# Design review: a minibinder for a cyanobacterial calcium-binding protein

The target is a calcium-binding protein from Cyanophyceae, or possibly one domain of it.

Target sequence: MPQLAQDDDREQRIAMQVFVDIYEEAEAGLSWYYYLQHRVQFPFKAHWIKNRHQASLTAGEVVEVIGLPHEEDCEREMLVNIRYREEELEDEFAVPLANIVPIEADAETQEAIADWHYWVDMGYGLGEAAV

Starting binder sequence: SEEAERLRKENAYLMILFGAAYGSGDPALAERFRSRLRALGIPVEPGMTLEELFAAALRELRERRAAQ

Folding the sequences together gives this model.
């Protein structure tokens, strides 16, 4: 596995911007949820892709990311609701934010999503003191 | 490995504690952060700021993970 190098500047930024007003580790998931809710501008187009580290990101389907699901749905990882159109039907359902690569999102949206991708890629996890 | 995963969990926990202490300015949270560093065997020198301590902790945990 390509090891993502530790990015000290990003870790300081995440610690200072995501974990504001937190007193317990168990609150980290809610902190991430509100951070994304405030920073990400919905809707935006994105690739929905199984592995973000693949050489061709355009292999993934293009979807519209339309919001966050309810916070209770994000206890183990951040999810986003996507709108996916196939033939004559349109579906909306939640997928991991880890599998979403923005196409035409503004800079603040891209940065916030990249922060979450970093957290996942470093193996830090959510909602567990040990994971 | 199990040790590498443990060190990643420690890193995440330190990010959370640092953010809480730095964002609040609460001396009690700052002392919790310093006490956690001491428990990890990371030197806490008099006069170091929270930011300096956090940078030292990140460097130390990175070195420990590299040794795995």
């Amino acid at each position: 596995m390509p090891q993502l190098a530790q990015d000290d500047d990003r870790e300081q930024r995440i610690a200072m911007q995501v974990f504001v007003d937190i007193y317990e580790e168990a609150e980290a998931g809610l902190s991430w949820y509100y951070y994304l809710q405030h920073r990400v501008q919905f809707p935006f187009k994105a690739h929905w892709i199984k592995n973000r580290h693949q050489a061709s990101l355009t292999a993934g389907e293009v979807v519209e990311v339309i919001g966050l699901p309810h916070e209770e749905d994000c206890e183990r990882e951040m999810l986003v609701n996507i709108r996916y159109r196939e033939e004559e039907l349109e579906d909306e359902f939640a997928v991991p934010l880890a599998n979403i690569v923005p196409i035409e999102a503004d800079a603040e949206t891209q940065e916030a999503i990249a922060d979450w991708h970093y957290w996942v890629d470093m193996g830090y996890g959510l909602g567990e003191a040990a994971v | 490995s199990e040790e590498a995963e443990r060190l990643r969990k420690e890193n995440a926990y330190l990010m959370i504690l640092f953010g809480a202490a730095y964002g609040s300015g609460d001396p009690a949270l700052a002392e919790r952060f310093r006490s956690r560093l001491r428990a990890l065997g990371i030197p806490v020198e008099p006069g170091m700021t929270l930011e300096e301590l956090f940078a030292a902790a990140l460097r130390e945990l990175r070195e420990r993970r590299a040794a795995q």

All structures and outcomes here are predictions from comparing modelled interfaces, and none is a measurement.

## Round 1: I16Y

Binder I16, on helix 1, rests against target F19, I22, E25 and A28. The predicted consequence of I16Y is weaker binding than in the starting design, which remains the baseline, the best design so far.

The tyrosine keeps target I22 and E25, reaches E24 and hydrogen bonds to the backbone of Y23 and E25, but it leaves F19 and A28. Binder Y13 also picks up target A129. The rigid ring probably fits this largely nonpolar patch poorly, and the new polar contacts do not appear to repay the lost packing.

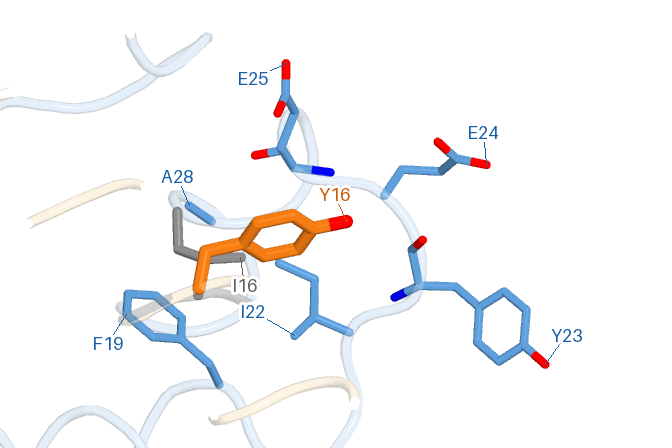
I16Y near target F19, I22, Y23, E25 and A28, with the old side chain in gray, the new one in orange and target residues in blue. Only one of the repeated predictions is pictured each time, with dashes for its possible hydrogen bonds; only those that persist from model to model count as bonds in the text.

## Round 2: A20S/L58Q

Binder A20, on helix 1, touches target I22. Binder L58, on helix 3, lies against target D8 and E11 and makes a backbone hydrogen bond to Q6. With A20S/L58Q, the model suggests that the binder may well bind the target more avidly, and the pair enters the baseline.

S20 stays against target I22, hydrogen bonds to its backbone and forms a backbone-to-backbone bond with F19. Q58 keeps the link to target Q6 and adds hydrogen bonds to E11 and the D8 backbone. Some packing is lost, between binder N11 and target Y124 and between binder F54 and target A15. Serine plausibly suits the exposed loop backbone, and glutamine the acidic surface, but this round cannot divide the credit.

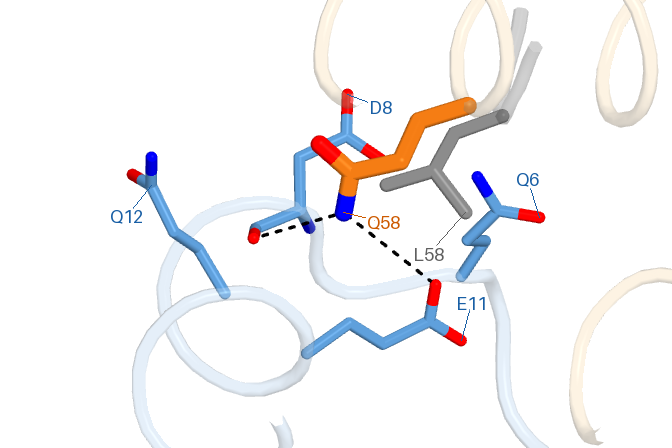
L58Q beside target Q6, D8, E11 and Q12.

## Round 3: I16M

In the new baseline, binder I16 contacts target F19, E25 and A28. In the I16M variant, predicted recognition of the target is about equal to that of the baseline, so isoleucine stays.

Methionine retains those partners and extends to target I22 and W119, while binder M15 gains target F19. A flexible nonpolar chain seems to fit where tyrosine does not, although its longer reach brings no clear benefit.

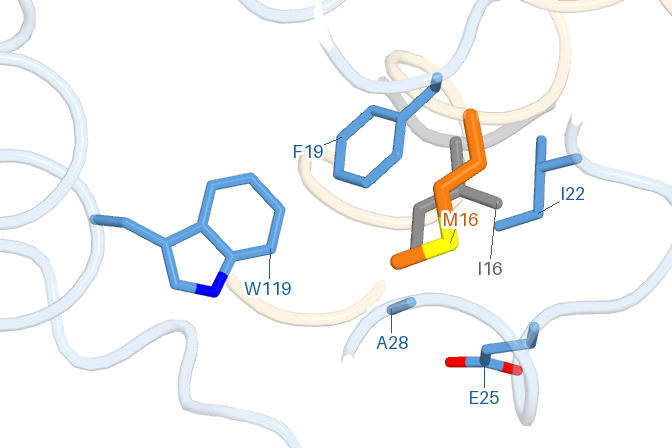
I16M among target F19, I22, E25, A28 and W119.

## Round 4: A12Q

Binder A12, on helix 1, sits against the rings of target W119 and Y124. The computed consequence of A12Q is weakened binding, and the mutation is dropped.

Glutamine still touches both rings and hydrogen bonds to the backbone of target G125, but binder K9 loses its bond to the target Y124 backbone. A small side chain probably lets the helix lie close to these aromatics, whereas a longer, polar one disturbs the fit.

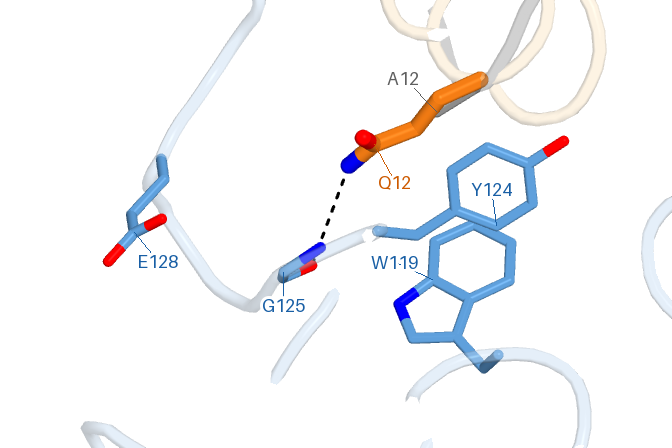
A12Q next to target W119, Y124 and G125.

## Round 5: Y13E

Binder Y13, on helix 1, leans on target E25. With Y13E, the binder is expected to bind the target much as before, and the baseline is unchanged.

The glutamate keeps that contact while placing like charges close together. Binder R32 gains a hydrogen bond to the target Y23 backbone, and binder K9 loses its bonds to the backbone of target G123 and Y124. The ring appears dispensable, and any repulsion seems mild or offset.

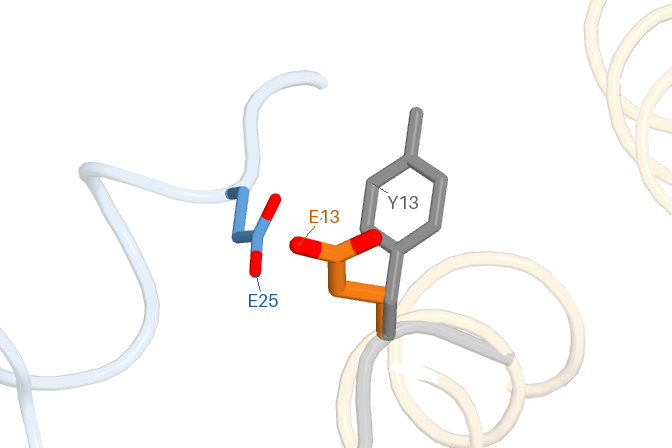
Y13E beside target E25.

## Round 6: S20A

Binder S20 touches target I22 and hydrogen bonds with the backbone of F19 and I22. S20A restores the original alanine while keeping Q58. In this variant, predicted recognition of the target is far poorer than in the baseline, so serine stays.

The model no longer places the binder with confidence, leaving no new contacts to interpret. The hydroxyl probably helps secure the target loop. The starting design does dock with alanine here, so the size of the loss may depend on having Q58.

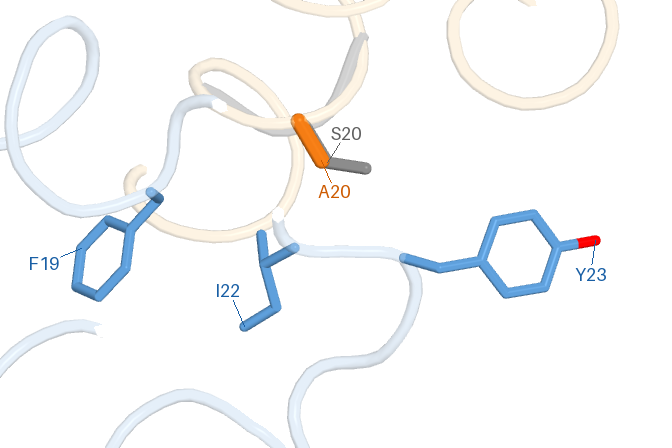
S20A near target F19, I22 and Y23.

## Round 7: S24F

Binder S24, on helix 1, touches target Y23. The modelled consequence of S24F is essentially preserved binding, and the mutation is not carried forward.

Phenylalanine spreads across target D21, I22 and Y23. Binder M15 gains target F19 and binder R32 bonds to the target Y23 backbone, but binder S20 loses its packing against target I22. The ring may simply trade one contact with this loop for another.

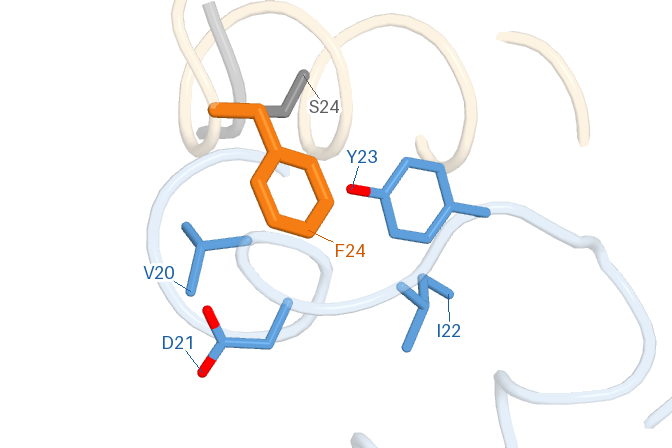
S24F alongside target V20, D21, I22 and Y23.

## Round 8: Y22F

Binder Y22, on helix 1, lies against target M16. With Y22F, the prediction is that the binder may well bind the target far less avidly, and tyrosine is retained.

Phenylalanine still contacts target M16, and binder R32 gains a hydrogen bond to the target Y23 backbone. The missing hydroxyl has no evident partner on the target, so the contacts do not explain the loss.

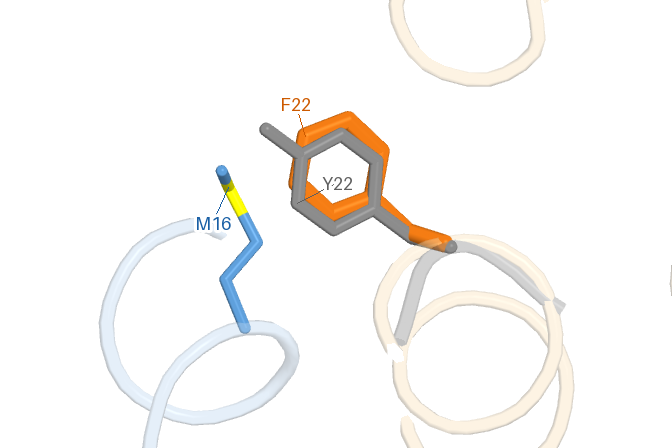
Y22F against target M16.

## Round 9: N11L/Q58G/R62H

Binder N11, on helix 1, hydrogen bonds to target E11 and Y124. On helix 3, binder Q58 bonds to target Q6, D8 and E11, while binder R62 touches target Q6 and forms a salt bridge with D8. In the N11L/Q58G/R62H variant, computed recognition of the target is far poorer than in the baseline, and all three mutations are discarded.

No reliable binding arrangement emerges. Leucine has no side-chain hydrogen bonding, glycine removes a side chain and tends to loosen helices, and histidine is shorter than arginine and usually uncharged. Together they probably dismantle the polar network around target D8 and E11, though no single mutation can be blamed.

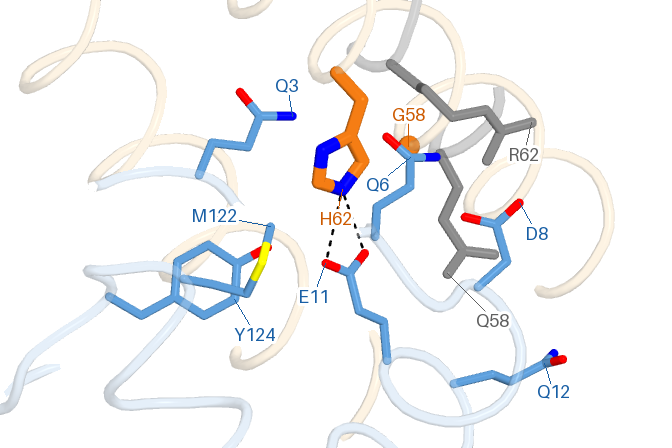
Q58G/R62H near target Q6, D8, E11 and Q12.

## Round 10: F54L

Binder F54, on helix 3, rests on target Q12. The predicted consequence of F54L is greatly weakened binding, so phenylalanine stays.

The modelled complex is too uncertain to show what leucine touches. Losing the contact with target Q12 would hardly account for so large an effect, and the cause remains unclear.

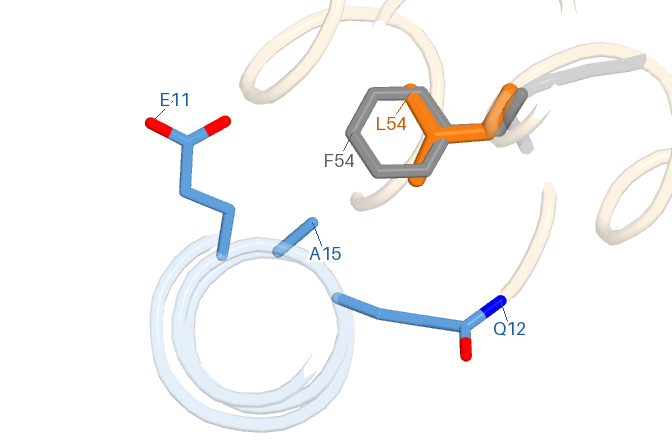
F54L near target E11, Q12 and A15.

## Round 11: N11H/Y13E/L61F

Binder N11 hydrogen bonds to target E11 and Y124, binder Y13 touches target E25, and binder L61, on helix 3, has no consistent partner on the target. With N11H/Y13E/L61F, the binder is predicted to bind the target more avidly, and all three mutations join the baseline.

H11 preserves the hydrogen bonds and adds packing against target Q6 and Y124. E13 again sits near the like charge of target E25, and F61 only grazes Q6. Binder R62 gains backbone-mediated hydrogen bonds with target Q6. Binder R8 trades a bond to the target M122 backbone for contact with G123, while binder K9 and M15 lose target G123 and I14, respectively.

Y13E alone makes little difference in round 5, which points toward the other mutations. Histidine is a plausible contributor because it combines a flat packing surface with hydrogen bonding, but its effect is not isolated.

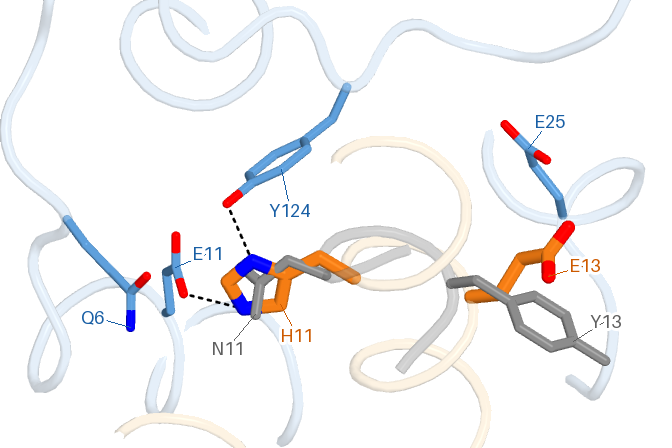
N11H/Y13E with target Q6, E11, E25 and Y124.

## Round 12: R36Q

Binder R36, on helix 2, makes no lasting contact with the target. In the R36Q variant, predicted recognition matches that of the baseline, which keeps its arginine.

Glutamine also stays clear of the target, so this charge seems to matter little to the interface.

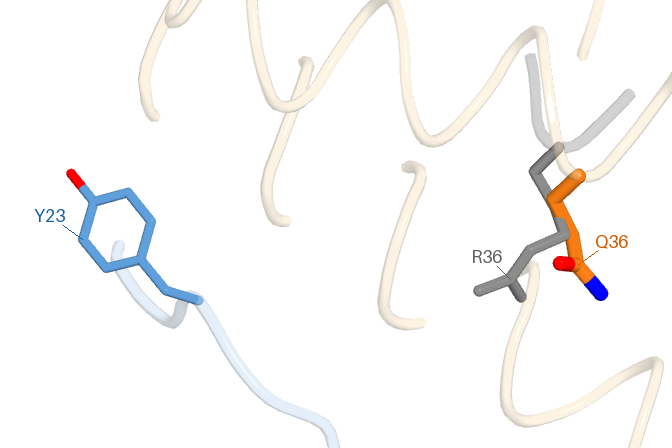
R36Q, with target Y23 also in view.

## Round 13: K9Y/S20Y

Binder K9, on helix 1, has no steady target partner in this baseline, while binder S20 hydrogen bonds with the backbone of target F19 and I22. The computed consequence of K9Y/S20Y is roughly preserved binding, and neither mutation is adopted.

Y9 reaches target E128. Y20 keeps the backbone bond with target F19, lies against F19, Y23 and E24, and hydrogen bonds to S31. Binder L17 now meets target E25, while binder E13 no longer crowds that charge. Position 20 evidently has room for a large residue, whose new contacts may make up for the lost bond to target I22.

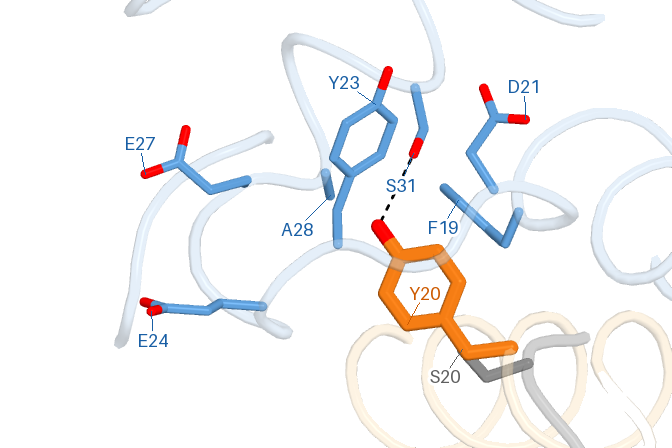
S20Y among target F19, Y23, E24 and S31.

## Round 14: A39E

Binder A39, on helix 2, has no persistent contact with the target. With A39E, the model indicates that the binder may well bind the target more avidly, and the mutation enters the baseline.

The glutamate does not engage the target either. Elsewhere, binder H11 gains packing against target E11, binder M15 regains target I14, and binder Q58 recovers its bond to the target D8 backbone. An indirect effect on how the helices settle is possible, but no direct contact explains the gain.

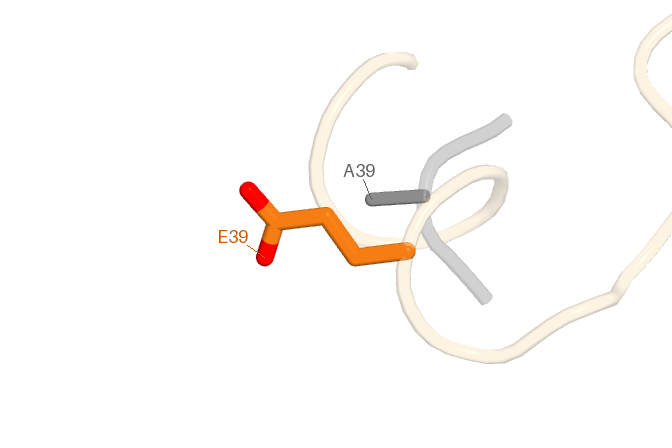
A39E, with no target residue close enough to be drawn.

## Round 15: K9Y/M15L/F54P

Binder K9 just brushes target E128. Binder M15, on helix 1, nestles among target E11, I14, W119 and Y124, and binder F54 touches target Q12. In the K9Y/M15L/F54P variant, modelled recognition of the target is about level with the baseline, which stands.

Y9 settles against target E128 and P54 still touches Q12. L15 keeps target E11, W119 and Y124 but misses I14, and binder H11 loses its packing against target E11. Leucine seems to cover most of methionine's nonpolar role. The tolerance of proline is surprising, given its tendency to disrupt helices and the result for F54L. The other mutations may compensate, but an aromatic ring at position 54 is not always required.

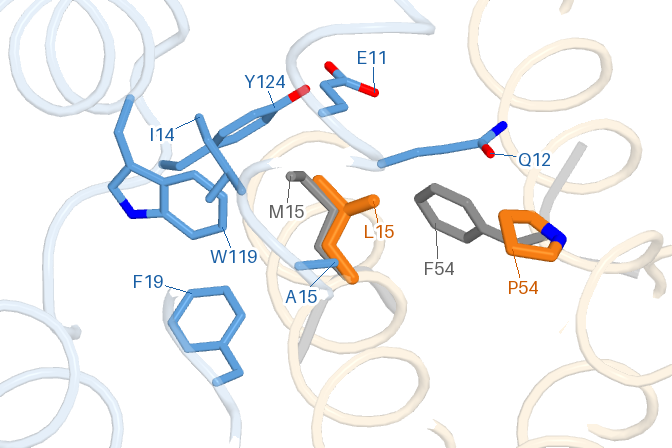
M15L/F54P near target E11, Q12, I14, W119 and Y124.

## Round 16: R8I/Y22F

Binder R8, on helix 1, touches target G123, and binder Y22 touches target M16. The predicted consequence of R8I/Y22F is largely preserved binding, and the pair is set aside.

I8 covers target G123 and Y124, F22 stays on M16, and binder E13 loses contact with target E25. Y22F is therefore tolerated here despite its large cost in round 8. Either R8I or the mutations adopted since then may offset it, so the hydroxyl cannot be called essential.

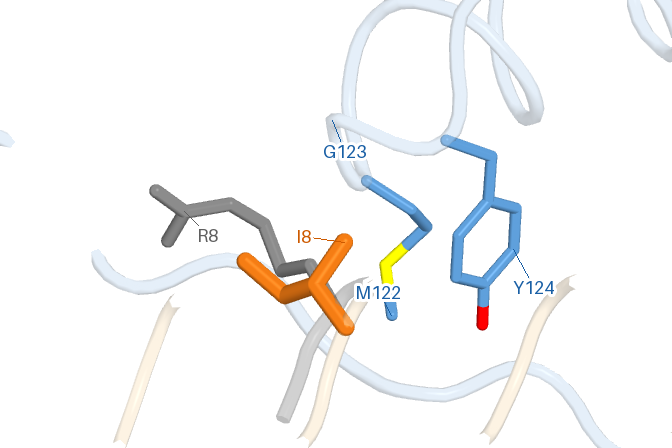
R8I next to target M122, G123 and Y124.

## Round 17: G19K

Binder G19, on helix 1, makes only glancing contact with target A15, F19 and V20. With G19K, the binder is expected to bind the target far less avidly, and glycine stays.

Lysine presses against target A15, M16 and F19 and hydrogen bonds to the backbone of M16 and F19. Binder R8 also bonds to the target G123 backbone. However, binder H11, M15 and F18 lose their packing against target E11, I14 and A15, respectively. The long, charged chain probably wedges into a tight nonpolar spot and lifts its neighbors away, so its own contacts come at a greater cost.

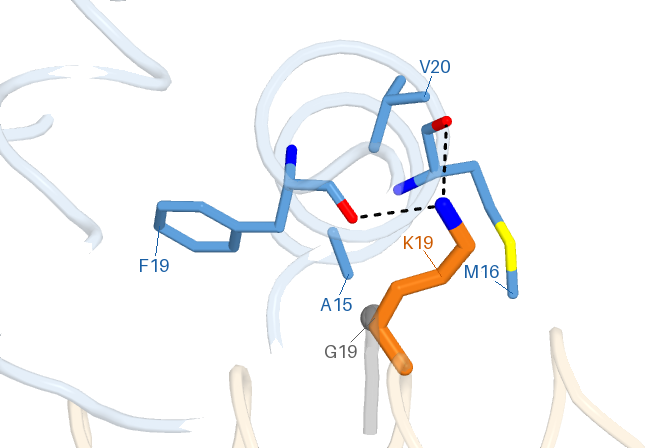
G19K among target A15, M16, F19 and V20.

## Round 18: H11L/S20V/L29W

Binder H11 lies against target Q6, E11 and Y124 and hydrogen bonds to the latter two. Binder S20 touches target I22 and shares a backbone bond with F19, while binder L29, on helix 2, touches target Y23. In the H11L/S20V/L29W variant, predicted recognition of the target is poorer than in the baseline, and the mutations are dropped.

L11 only skims histidine's partners and loses the hydrogen bonds. V20 keeps target I22 but loses the bond with F19, and W29 touches target Y23 and E24. Binder R8 gains target Y124 and a bond to the M122 backbone, while binder E13 loses its packing against target E25. The missing hydrogen bonds at positions 11 and 20 are a likely cause, although the three effects cannot be separated.

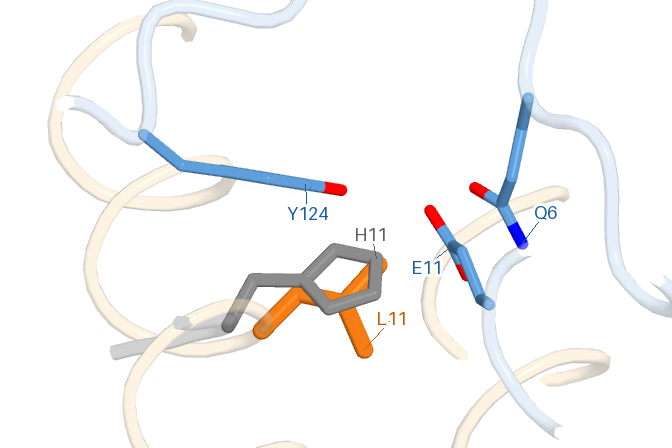
H11L beside target Q6, E11 and Y124.

## The final design

The best design is the baseline from round 14, carrying N11H/Y13E/A20S/A39E/L58Q/L61F. Its modelled interface is confident, and it is predicted to bind far better than the starting design.

Final binder sequence: SEEAERLRKEHAELMILFGSAYGSGDPALAERFRSRLRELGIPVEPGMTLEELFAAAQREFRERRAAQ

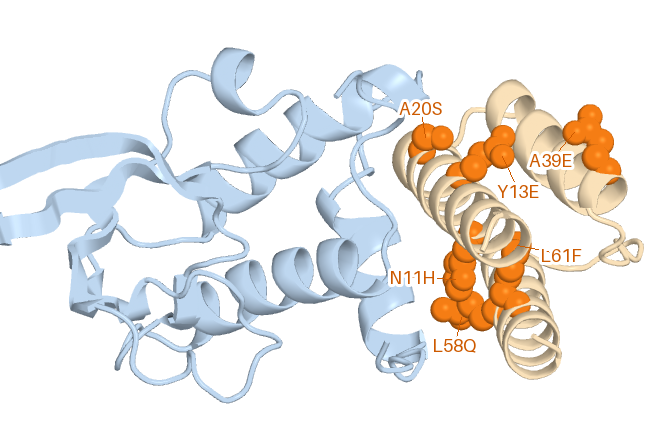
The whole final complex, with the target in pale blue, the binder in pale orange and the side chains that differ from the start as orange spheres.

## What this target wants

The predictions favor a close, mostly nonpolar fit along binder helix 1. Position 12 does better with alanine than with glutamine against target W119 and Y124, and position 19 does far better with glycine than with lysine. Positions 15 and 16 suit aliphatic side chains facing target I14, W119, F19 and I22. Binder F18 and Y22 cover target M16, and binder L29 covers target Y23.

Around that core, the predictions favor polar side chains. Binder H11 bonds to target E11 and Y124, and binder Q58 and R62 engage target Q6, D8 and E11. At position 20, serine holds the target loop at F19 and I22, with tyrosine tolerated alongside K9Y. E39 is worth keeping, though its predicted benefit is unexplained, while positions 13, 24 and 36 accept the substitutions tried.

The modelled results argue against bulk at positions 12 and 19, tyrosine at 16, and stripping hydrogen-bonding groups from positions 11, 20, 58 and 62. Y22 and F54 are safest left alone, since single mutations there are costly even though some combinations tolerate a change. Added contacts are a poor guide on their own, especially when they displace existing packing.